# Editing a minibinder against a Rieske protein

The binder covers a patch of strands and loops on the Rieske (2Fe-2S) protein of Sphingomonas vulcanisoli. The strands present charged and hydrophobic side chains, while the loops include prolines and glycines. All structures and binding effects described here come from computation, not measurement.

Target sequence: MSNAFQEAWISVAAVGDVIEEKPTVAKVDEAEIAIFKIDGEYFAISNVCTHVWAPLSRGRRDGFVIACPLHWGLFDIRDGSCQGGPVDVDLASYDVRVVDERIEVRLRN

Starting binder sequence: GKEYKELVKKYKEFLKLAKNSKSLAEAEMYMAELKDSLDDEQQDVLFKIKVKAMKKVKKKKSDEDKLESFVKFLEKADVELEKKYLNQ

Modelled complex:
Amino acid sequence: MSNAFQEAWISVAAVGDVIEEKPTVAKVDEAEIAIFKIDGEYFAISNVCTHVWAPLSRGRRDGFVIACPLHWGLFDIRDGSCQGGPVDVDLASYDVRVVDERIEVRLRN
Amino acid sequence: GKEYKELVKKYKEFLKLAKNSKSLAEAEMYMAELKDSLDDEQQDVLFKIKVKAMKKVKKKKSDEDKLESFVKFLEKADVELEKKYLNQ
């Protein structure tokens, strides 16, 4: 619990800018993060497919499932877990909270 | 409908090729060819079928295990695609 990035909350977007129709992409240090609003709740996962570096924000989505636009690997938006081949390495997922109308994420490596 | 019949035919030919593949890269090549052969509506249907077939995947160490895992997922998707046609 002593690593500052593991404990730090970082403001990444205004609540009003994050919509249900499409994810919001934010860059924090070297991480590219896709922020999803689904049924009024917020989720944050890496925007970079673990198999290729293609942006997941451009993939097809159904509920909590996002597909890589290049290889159609499936991931669960809620925790970054792989949900079918050919991918088998989970995305990084991030804790999310709302403070003072801002979306904050907590990075982890 | 007729749209699903064509998709089912293309998917089954793809599945035969994927099952006979000798590497994950070869199977992925056939998947890319299938994708390129589908229009946007067909791709959307297949995507939603794959969502129904999905299951959490454990990290694999070898190409052979990755290929086996991928083929098993593709076979589950085939079952879900056939279920959709049971109402035909």
């Amino acid at each position: 619990m002593s690593n500052a990035f593991q404990e730090a909350w970082i403001s990444v977007a205004a609540v009003g800018d994050v919509i249900e129709e499409k994810p919001t992409v934010a860059k924090v240090d070297e991480a590219e993060i896709a922020i999803f609003k689904i049924d009024g709740e917020y989720f944050a996962i890496s925007n970079v497919c673990t198999h290729v570096w293609a942006p997941l924000s451009r993939g097809r989505r159904d509920g909590f499932v996002i597909a890589c636009p290049l290889h159609w690997g499936l991931f669960d938006i809620r925790d970054g877990s792989c949900q079918g081949g050919p991918v088998d390495v989970d995305l990084a997922s991030y804790d999310v909270r709302v403070v003072d109308e801002r979306i904050e994420v907590r990075l982890r490596n | 409908g007729k749209e699903y019949k064509e998709l089912v035919k293309k998917y089954k030919e793809f599945l035969k090729l994927a099952k006979n593949s000798k590497s994950l890269a070869e199977a992925e090549m056939y998947m890319a060819e299938l994708k390129d052969s589908l229009d946007d509506e067909q791709q959307d249907v297949l995507f939603k079928i794959k969502v129904k077939a999905m299951k959490k995947v454990k990290k694999k160490k070898s190409d052979e295990d990755k290929l086996e895992s991928f083929v098993k997922f593709l076979e589950k998707a085939d079952v879900e695609l056939e279920k959709k046609y049971l109402n035909q």

The binder is a helical protein of 88 residues. Each trial edits the working design, meaning the best so far, and is compared with it.

## Trial 1: V51A

If we swap in V51A, does the predicted hold on the target change? Yes, it loosens, so the edit is dropped. In helix 3, binder Val51 rests against target Val65, whereas alanine only grazes target Asp62 and Leu74. The binder also shifts, suggesting that valine's branched side chain helps seat it.

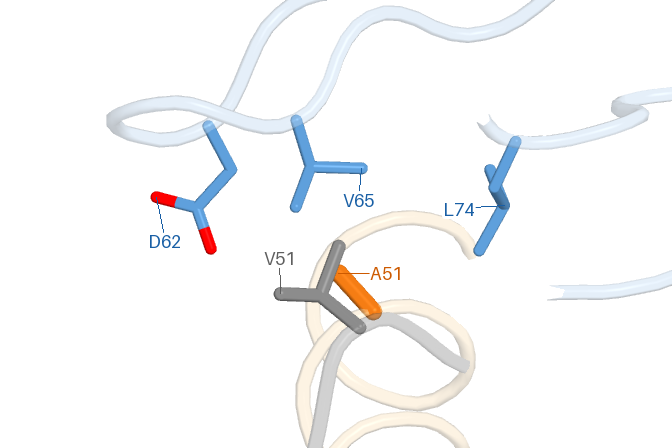
V51A near target Asp62, Val65 and Leu74, with the old side chain gray, the new one orange and target residues blue. In every panel, a dashed line is a polar contact in that particular model; the description keeps to bonds found in a majority of the models.

## Trial 2: K50E

Does K50E reduce the binder's predicted affinity? Yes, it does, and lysine stays. Binder Lys50, in helix 3, donates a hydrogen bond to the backbone of target Trp72. Glutamate cannot replace that donor and hardly reaches target Trp72 or Leu74, which plausibly explains the loss.

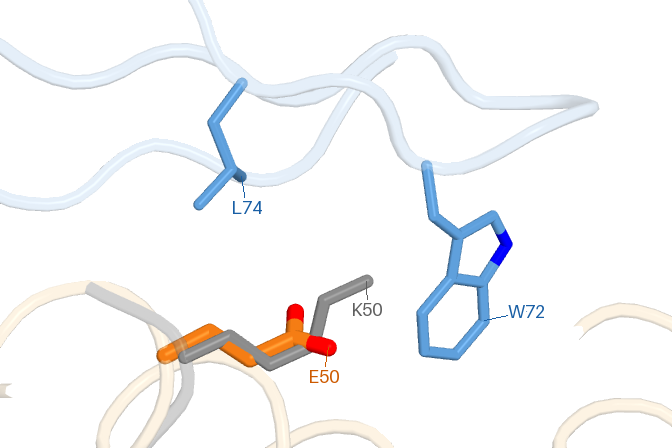
K50E beside target Trp72 and Leu74.

## Trial 3: K50Y

Is K50Y predicted to strengthen or weaken binding? It is predicted to strengthen it, and it enters the working design. Lysine's backbone hydrogen bond gives way to a ring lying against target Trp72 and Leu74, and the binder shifts. Covering these hydrophobic side chains appears to be worth more than the bond.

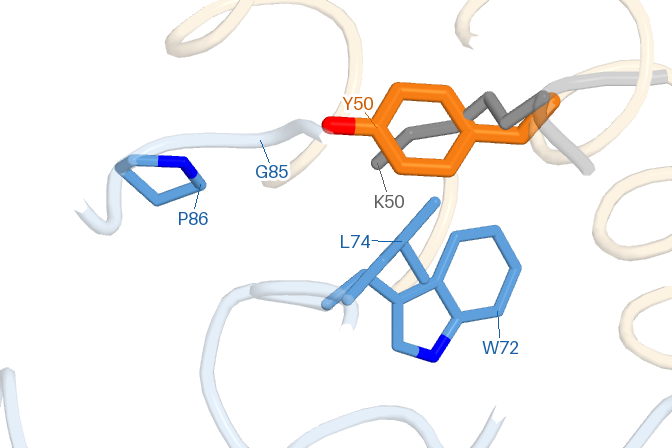
K50Y with target Trp72, Leu74, Gly85 and Pro86.

## Trial 4: K58R

Would K58R be a gain or a loss for modelled binding? Neither one, so it is set aside. Both side chains hydrogen-bond from helix 3 to target Gln83, and arginine's added packing there brings no evident benefit.

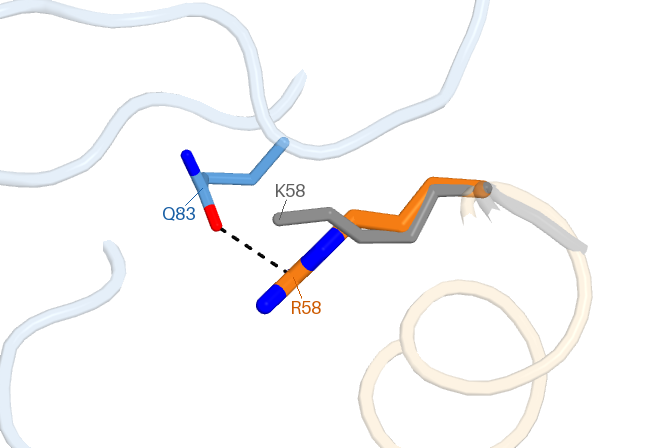
K58R beside target Gln83.

## Trial 5: K35R/M54Q/F73S

With K35R/M54Q/F73S, is the binder expected to hold on any differently? Yes, less well, and the edits are discarded. Binder Arg35 adds a hydrogen bond to the backbone of target Pro69, and binder Gln54 adds one to that of target Gly85, but binder Lys58 loses its bond to target Gln83. Binder position 73 has no steady target contact before or after, so any cost of removing its ring may lie within the binder's fold.

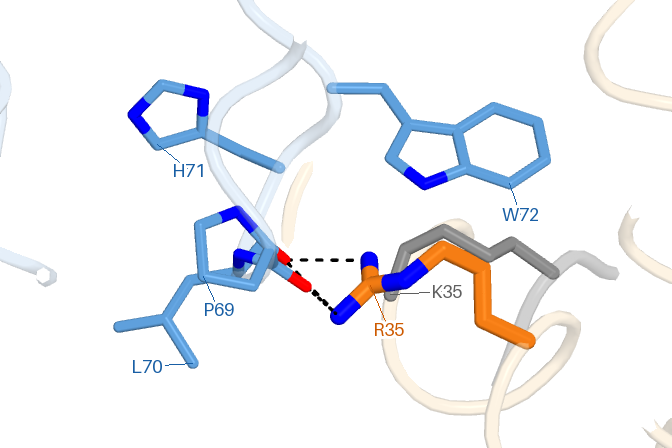
K35R with target Pro69, Leu70, His71 and Trp72.

## Trial 6: K35V/D36V/K58G

Does K35V/D36V/K58G lower the computed affinity? No, it leaves it about as is, and the working design stands. Binder Val35 still meets target Trp72 but cannot bond to the target's Leu70 backbone, binder Gly58 gives up target Gln83, and position 36 still lacks a steady partner. New contacts from binder Glu28 to target His51 and His71 may compensate.

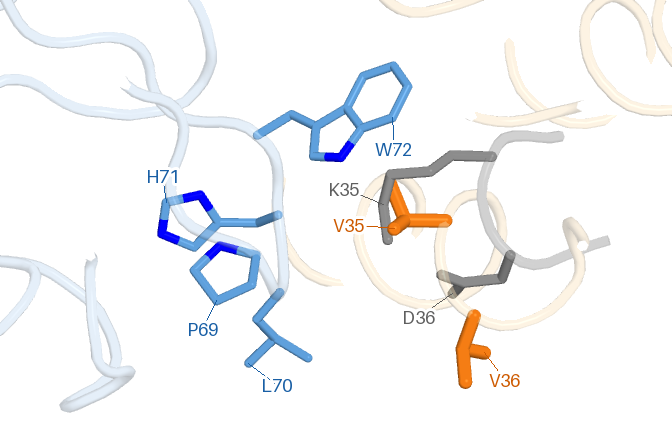
K35V/D36V near target Pro69, Leu70, His71 and Trp72.

## Trial 7: A32M/K48R/M54Q/K58R

Is A32M/K48R/M54Q/K58R expected to strengthen or weaken binding? The prediction is stronger binding, and all four edits carry forward. In helix 2, binder Met32 reaches target His71 and Trp72, where alanine has no lasting contact. Binder Arg48 forms a salt bridge with target Asp62, binder Gln54 keeps methionine's contacts with target Leu74 and Gly84, and binder Arg58 bonds to the target's Gln83 backbone. The new packing and salt bridge are plausible contributors, though neither is isolated.

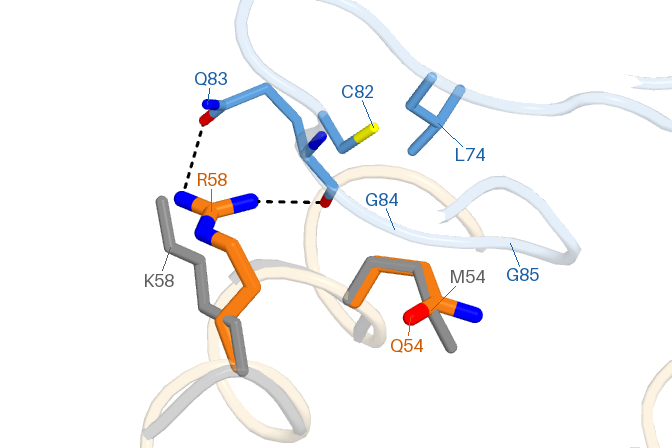
M54Q/K58R with target Leu74 and Cys82 through Gly85.

## Trial 8: Q43D/V51N/Q54V/R58L

Would Q43D/V51N/Q54V/R58L be a gain or a loss? A predicted loss, so none is kept. Binder Asp43 turns a hydrogen bond with target Arg60 into a salt bridge, and binder Asn51 bonds to target Asp62. However, binder positions 51, 54 and 58 lose target Val65, Gly84 and Gln83, respectively. The new polar contacts apparently fail to repay the lost packing.

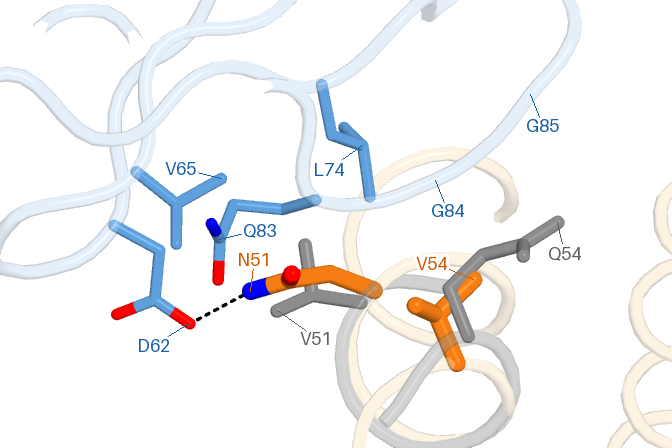
V51N/Q54V near target Asp62, Val65, Leu74 and Gly84.

## Trial 9: M32V/R48K/Q54S

If we swap in M32V/R48K/Q54S, does the modelled grip change? Yes, it weakens, and the set is dropped. Binder Val32 keeps target His71 but loses Trp72, binder Lys48 lacks the salt bridge to target Asp62, and binder Ser54 only skims target Leu74, Gln83 and Gly84. All three side chains are shorter, so lost reach is a likely cause.

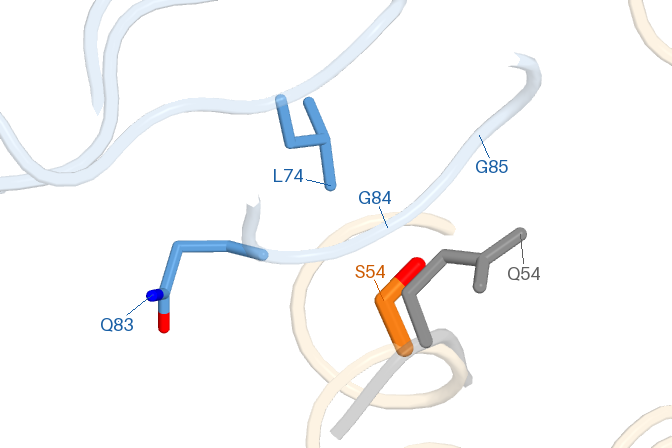
Q54S with target Leu74, Gln83, Gly84 and Gly85.

## Trial 10: K35R

Does K35R alone reduce predicted affinity? No, it stays about level, and the edit is not adopted. From helix 2, arginine keeps lysine's contacts with target Leu70 and Trp72 and also bonds to the backbone of target Pro69. An extra hydrogen bond need not improve an interface.

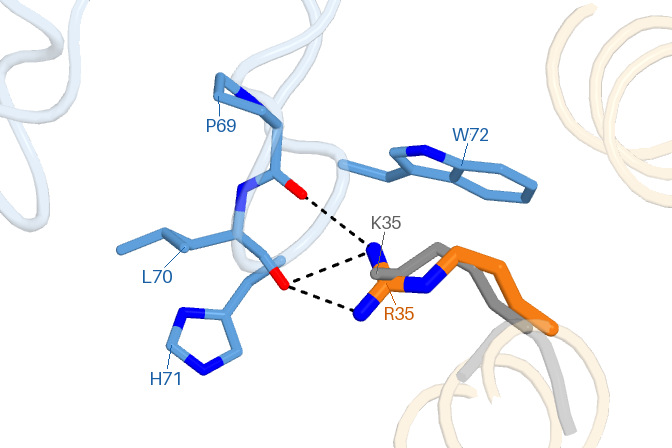
K35R beside target Pro69 through Trp72.

## Trial 11: E6A/K35R/F47L

Is E6A/K35R/F47L predicted to tighten or loosen binding? To tighten it, and all three edits join the working design. In helix 3, binder Leu47 covers the same target residues as phenylalanine: Arg60, Arg61, Asp62, Ala67 and Trp72. Binder Arg35 again adds its bond to target Pro69, position 6 in helix 1 has no steady target contact, and binder Arg48 loses its salt bridge. With K35R neutral by itself, the contacts do not explain the gain.

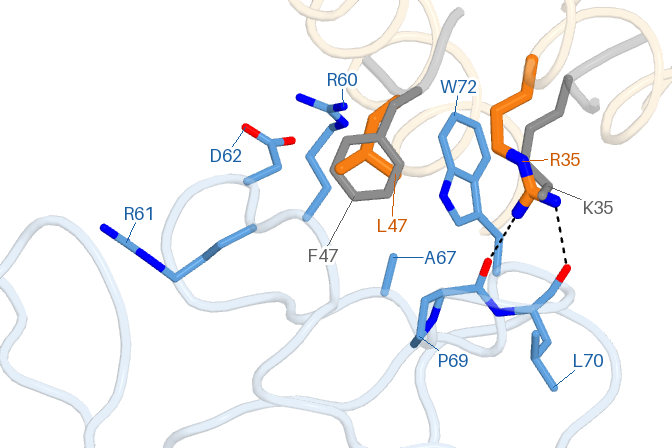
K35R/F47L with target Arg60 through Asp62, Ala67, Pro69, Leu70 and Trp72.

## Trial 12: V51A

Would V51A be a gain or a loss in this working design? A large predicted loss, so valine remains. Binder Val51 now touches both target Val65 and Leu74, while alanine merely brushes target Asp62 and Leu74. As in the first trial, a lone methyl group seems too small for this hydrophobic spot.

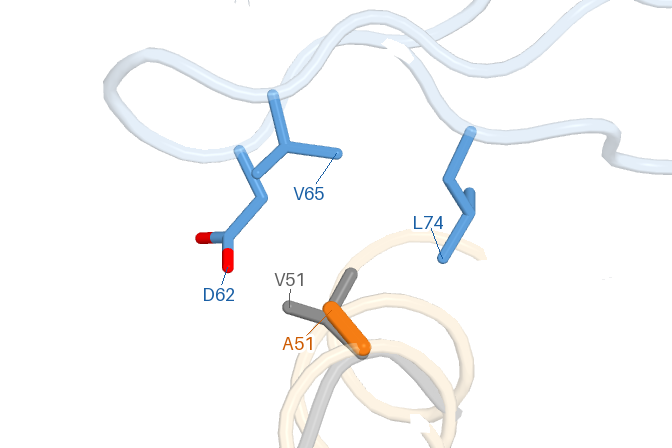
V51A with target Asp62, Val65 and Leu74.

## Trial 13: E28Q

With E28Q, does the binder hold on any differently? Not really; predicted binding is much as before, and glutamate stays. Either residue, in helix 2, makes only glancing contact with target Gly85 and Pro86, so the negative charge appears to matter little.

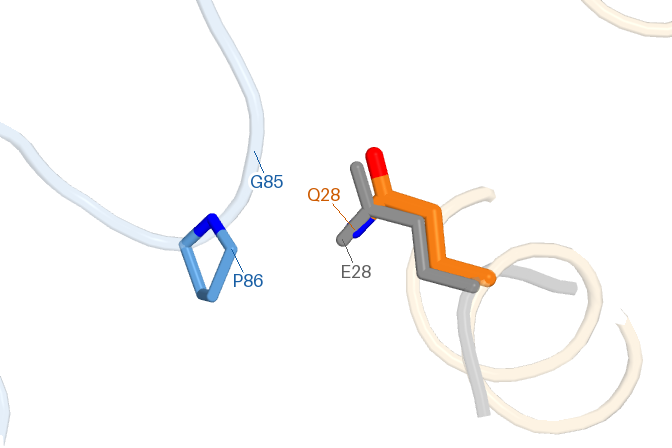
E28Q near target Gly85 and Pro86.

## Trial 14: R35M

Does R35M reduce the expected affinity? Yes, it does, and arginine is retained. Methionine still lies against target Trp72 but cannot donate hydrogen bonds to the backbone of target Pro69 and Leu70. Those bonds probably help here, although valine is tolerated without them alongside the other edits of trial 6.

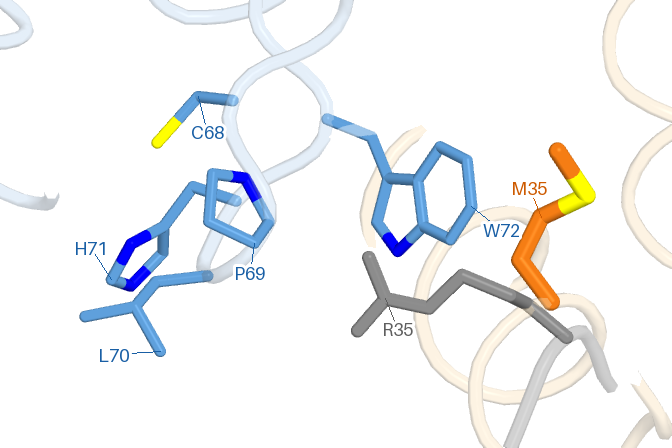
R35M beside target Cys68 through Trp72.

## Trial 15: L46M

Is L46M predicted to strengthen or weaken binding? Neither, so leucine stays. Both side chains reach from helix 3 to target Trp72, and their similar size and hydrophobicity seem to make them interchangeable.

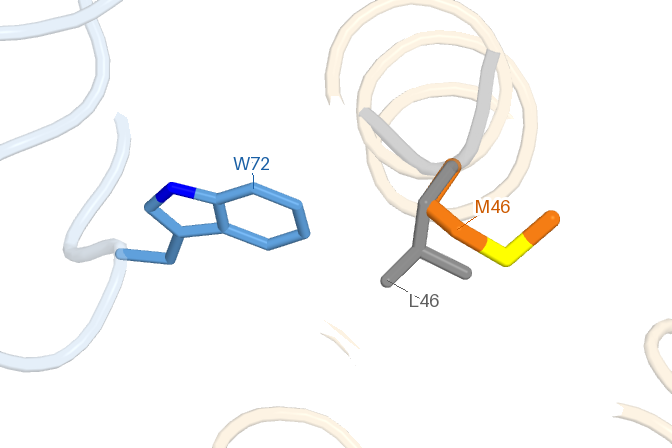
L46M beside target Trp72.

## Trial 16: Q54R

Would Q54R be a gain or a loss for computed binding? A large loss, and the edit is rejected. Arginine, like glutamine, sits against target Leu74 and Gly84, while binder Arg58 stops packing against target Gln83. These changes hardly explain so large a drop. A long, charged side chain may suit this spot poorly, or repel binder Arg58 one helical turn away.

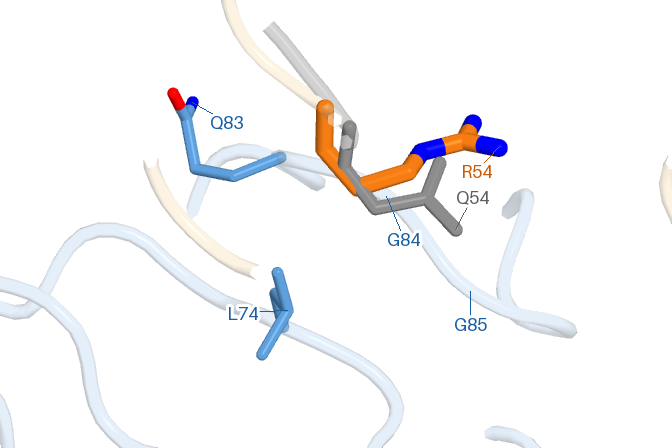
Q54R with target Leu74, Gln83, Gly84 and Gly85.

## Trial 17: E28K/Y50R/V51T/Q54E

If we swap in E28K/Y50R/V51T/Q54E, does the predicted hold change? Yes, it becomes far weaker, and nothing carries forward. Binder Arg50 bonds to the backbone of target Trp72 and Gly85, and binder Thr51 to target Asp62, but both lose target Leu74. Binder Glu54 places a charge against that leucine, while binder Lys28 stays peripheral. Surrounding a hydrophobic residue with polar groups is probably costly, though no single edit can be blamed.

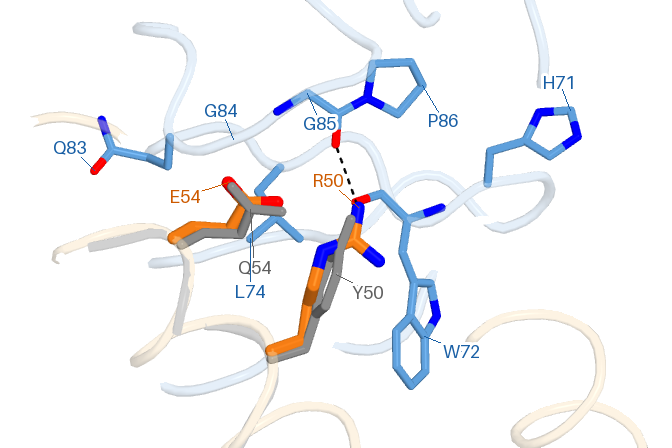
Y50R/Q54E near target Trp72, Leu74 and Gln83 through Pro86.

## Trial 18: E28M/R48K/A77S/N87L

Does E28M/R48K/A77S/N87L lower modelled affinity? Yes, it does, so the working design is unchanged. Binder Met28 settles against target Gly85 and binder Lys48 forms a salt bridge with target Asp62, both replacing faint contacts. Binder positions 77 and 87 have no steady target partner either way. The contacts leave this loss unexplained.

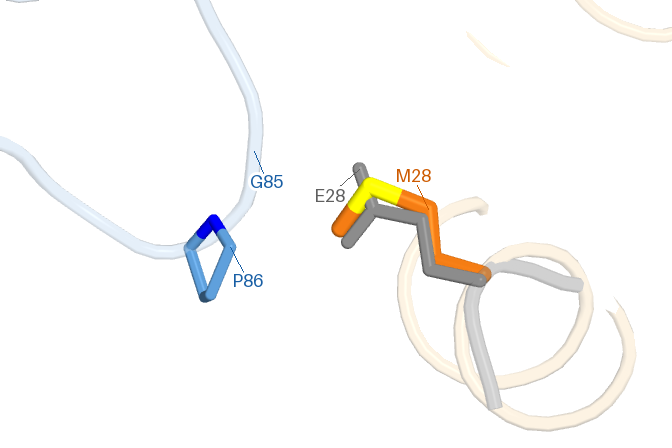
E28M near target Gly85 and Pro86.

## Trial 19: Q54H

Is Q54H expected to strengthen or weaken binding? Neither; predicted binding stays about the same, and glutamine remains. Histidine preserves the contacts with target Leu74 and Gly84 and bonds to the backbone of target Gly85, while packing against target Arg61 and Gln83 is lost elsewhere. Being mostly uncharged may let it fit where arginine does not.

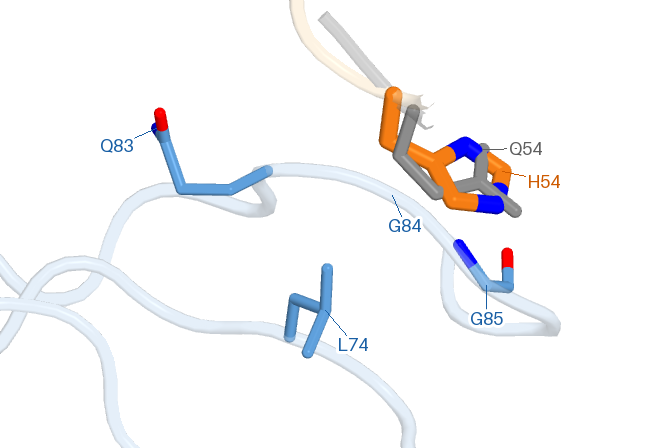
Q54H with target Leu74, Gln83, Gly84 and Gly85.

## The final design

The best design comes from trial 11 and carries E6A/A32M/K35R/F47L/K48R/K50Y/M54Q/K58R. It is predicted to bind far better than the start, and its interface is modelled with confidence.

Final binder sequence: GKEYKALVKKYKEFLKLAKNSKSLAEAEMYMMELRDSLDDEQQDVLLRIYVKAQKKVRKKKSDEDKLESFVKFLEKADVELEKKYLNQ

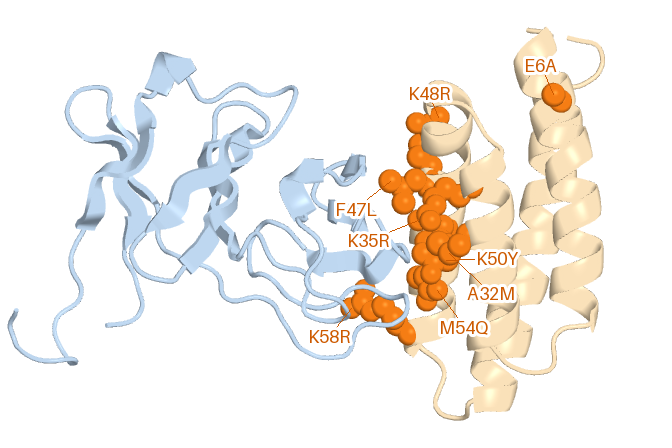
The final complex, with the target pale blue, the binder pale orange and side chains that differ from the start as orange spheres.

## What this target wants from a binder

The predictions favor hydrophobic cover over target Val65, Trp72 and Leu74. The clearest evidence supports tyrosine at binder position 50 and valine at 51. Beside them, position 54 accepts glutamine or histidine, and 46 accepts leucine or methionine. Binder Met32 and Leu47 extend the cover, although each improves the design only as part of a group.

Around this center, the favored design has a hydrogen-bond donor, arginine or lysine, at binder position 35, facing the backbone of the target's Pro69 and Leu70 loop. Binder Asp40, Gln43 and Asp44 engage target Arg60, though none is tested alone. Binder Arg58 reaches target Gln83, where lysine serves about as well.

The predictions disfavor alanine at binder position 51, glutamate at 50, arginine at 54 and methionine at 35. More broadly, they argue against trading the packing around target Val65 and Leu74 for extra hydrogen bonds or salt bridges.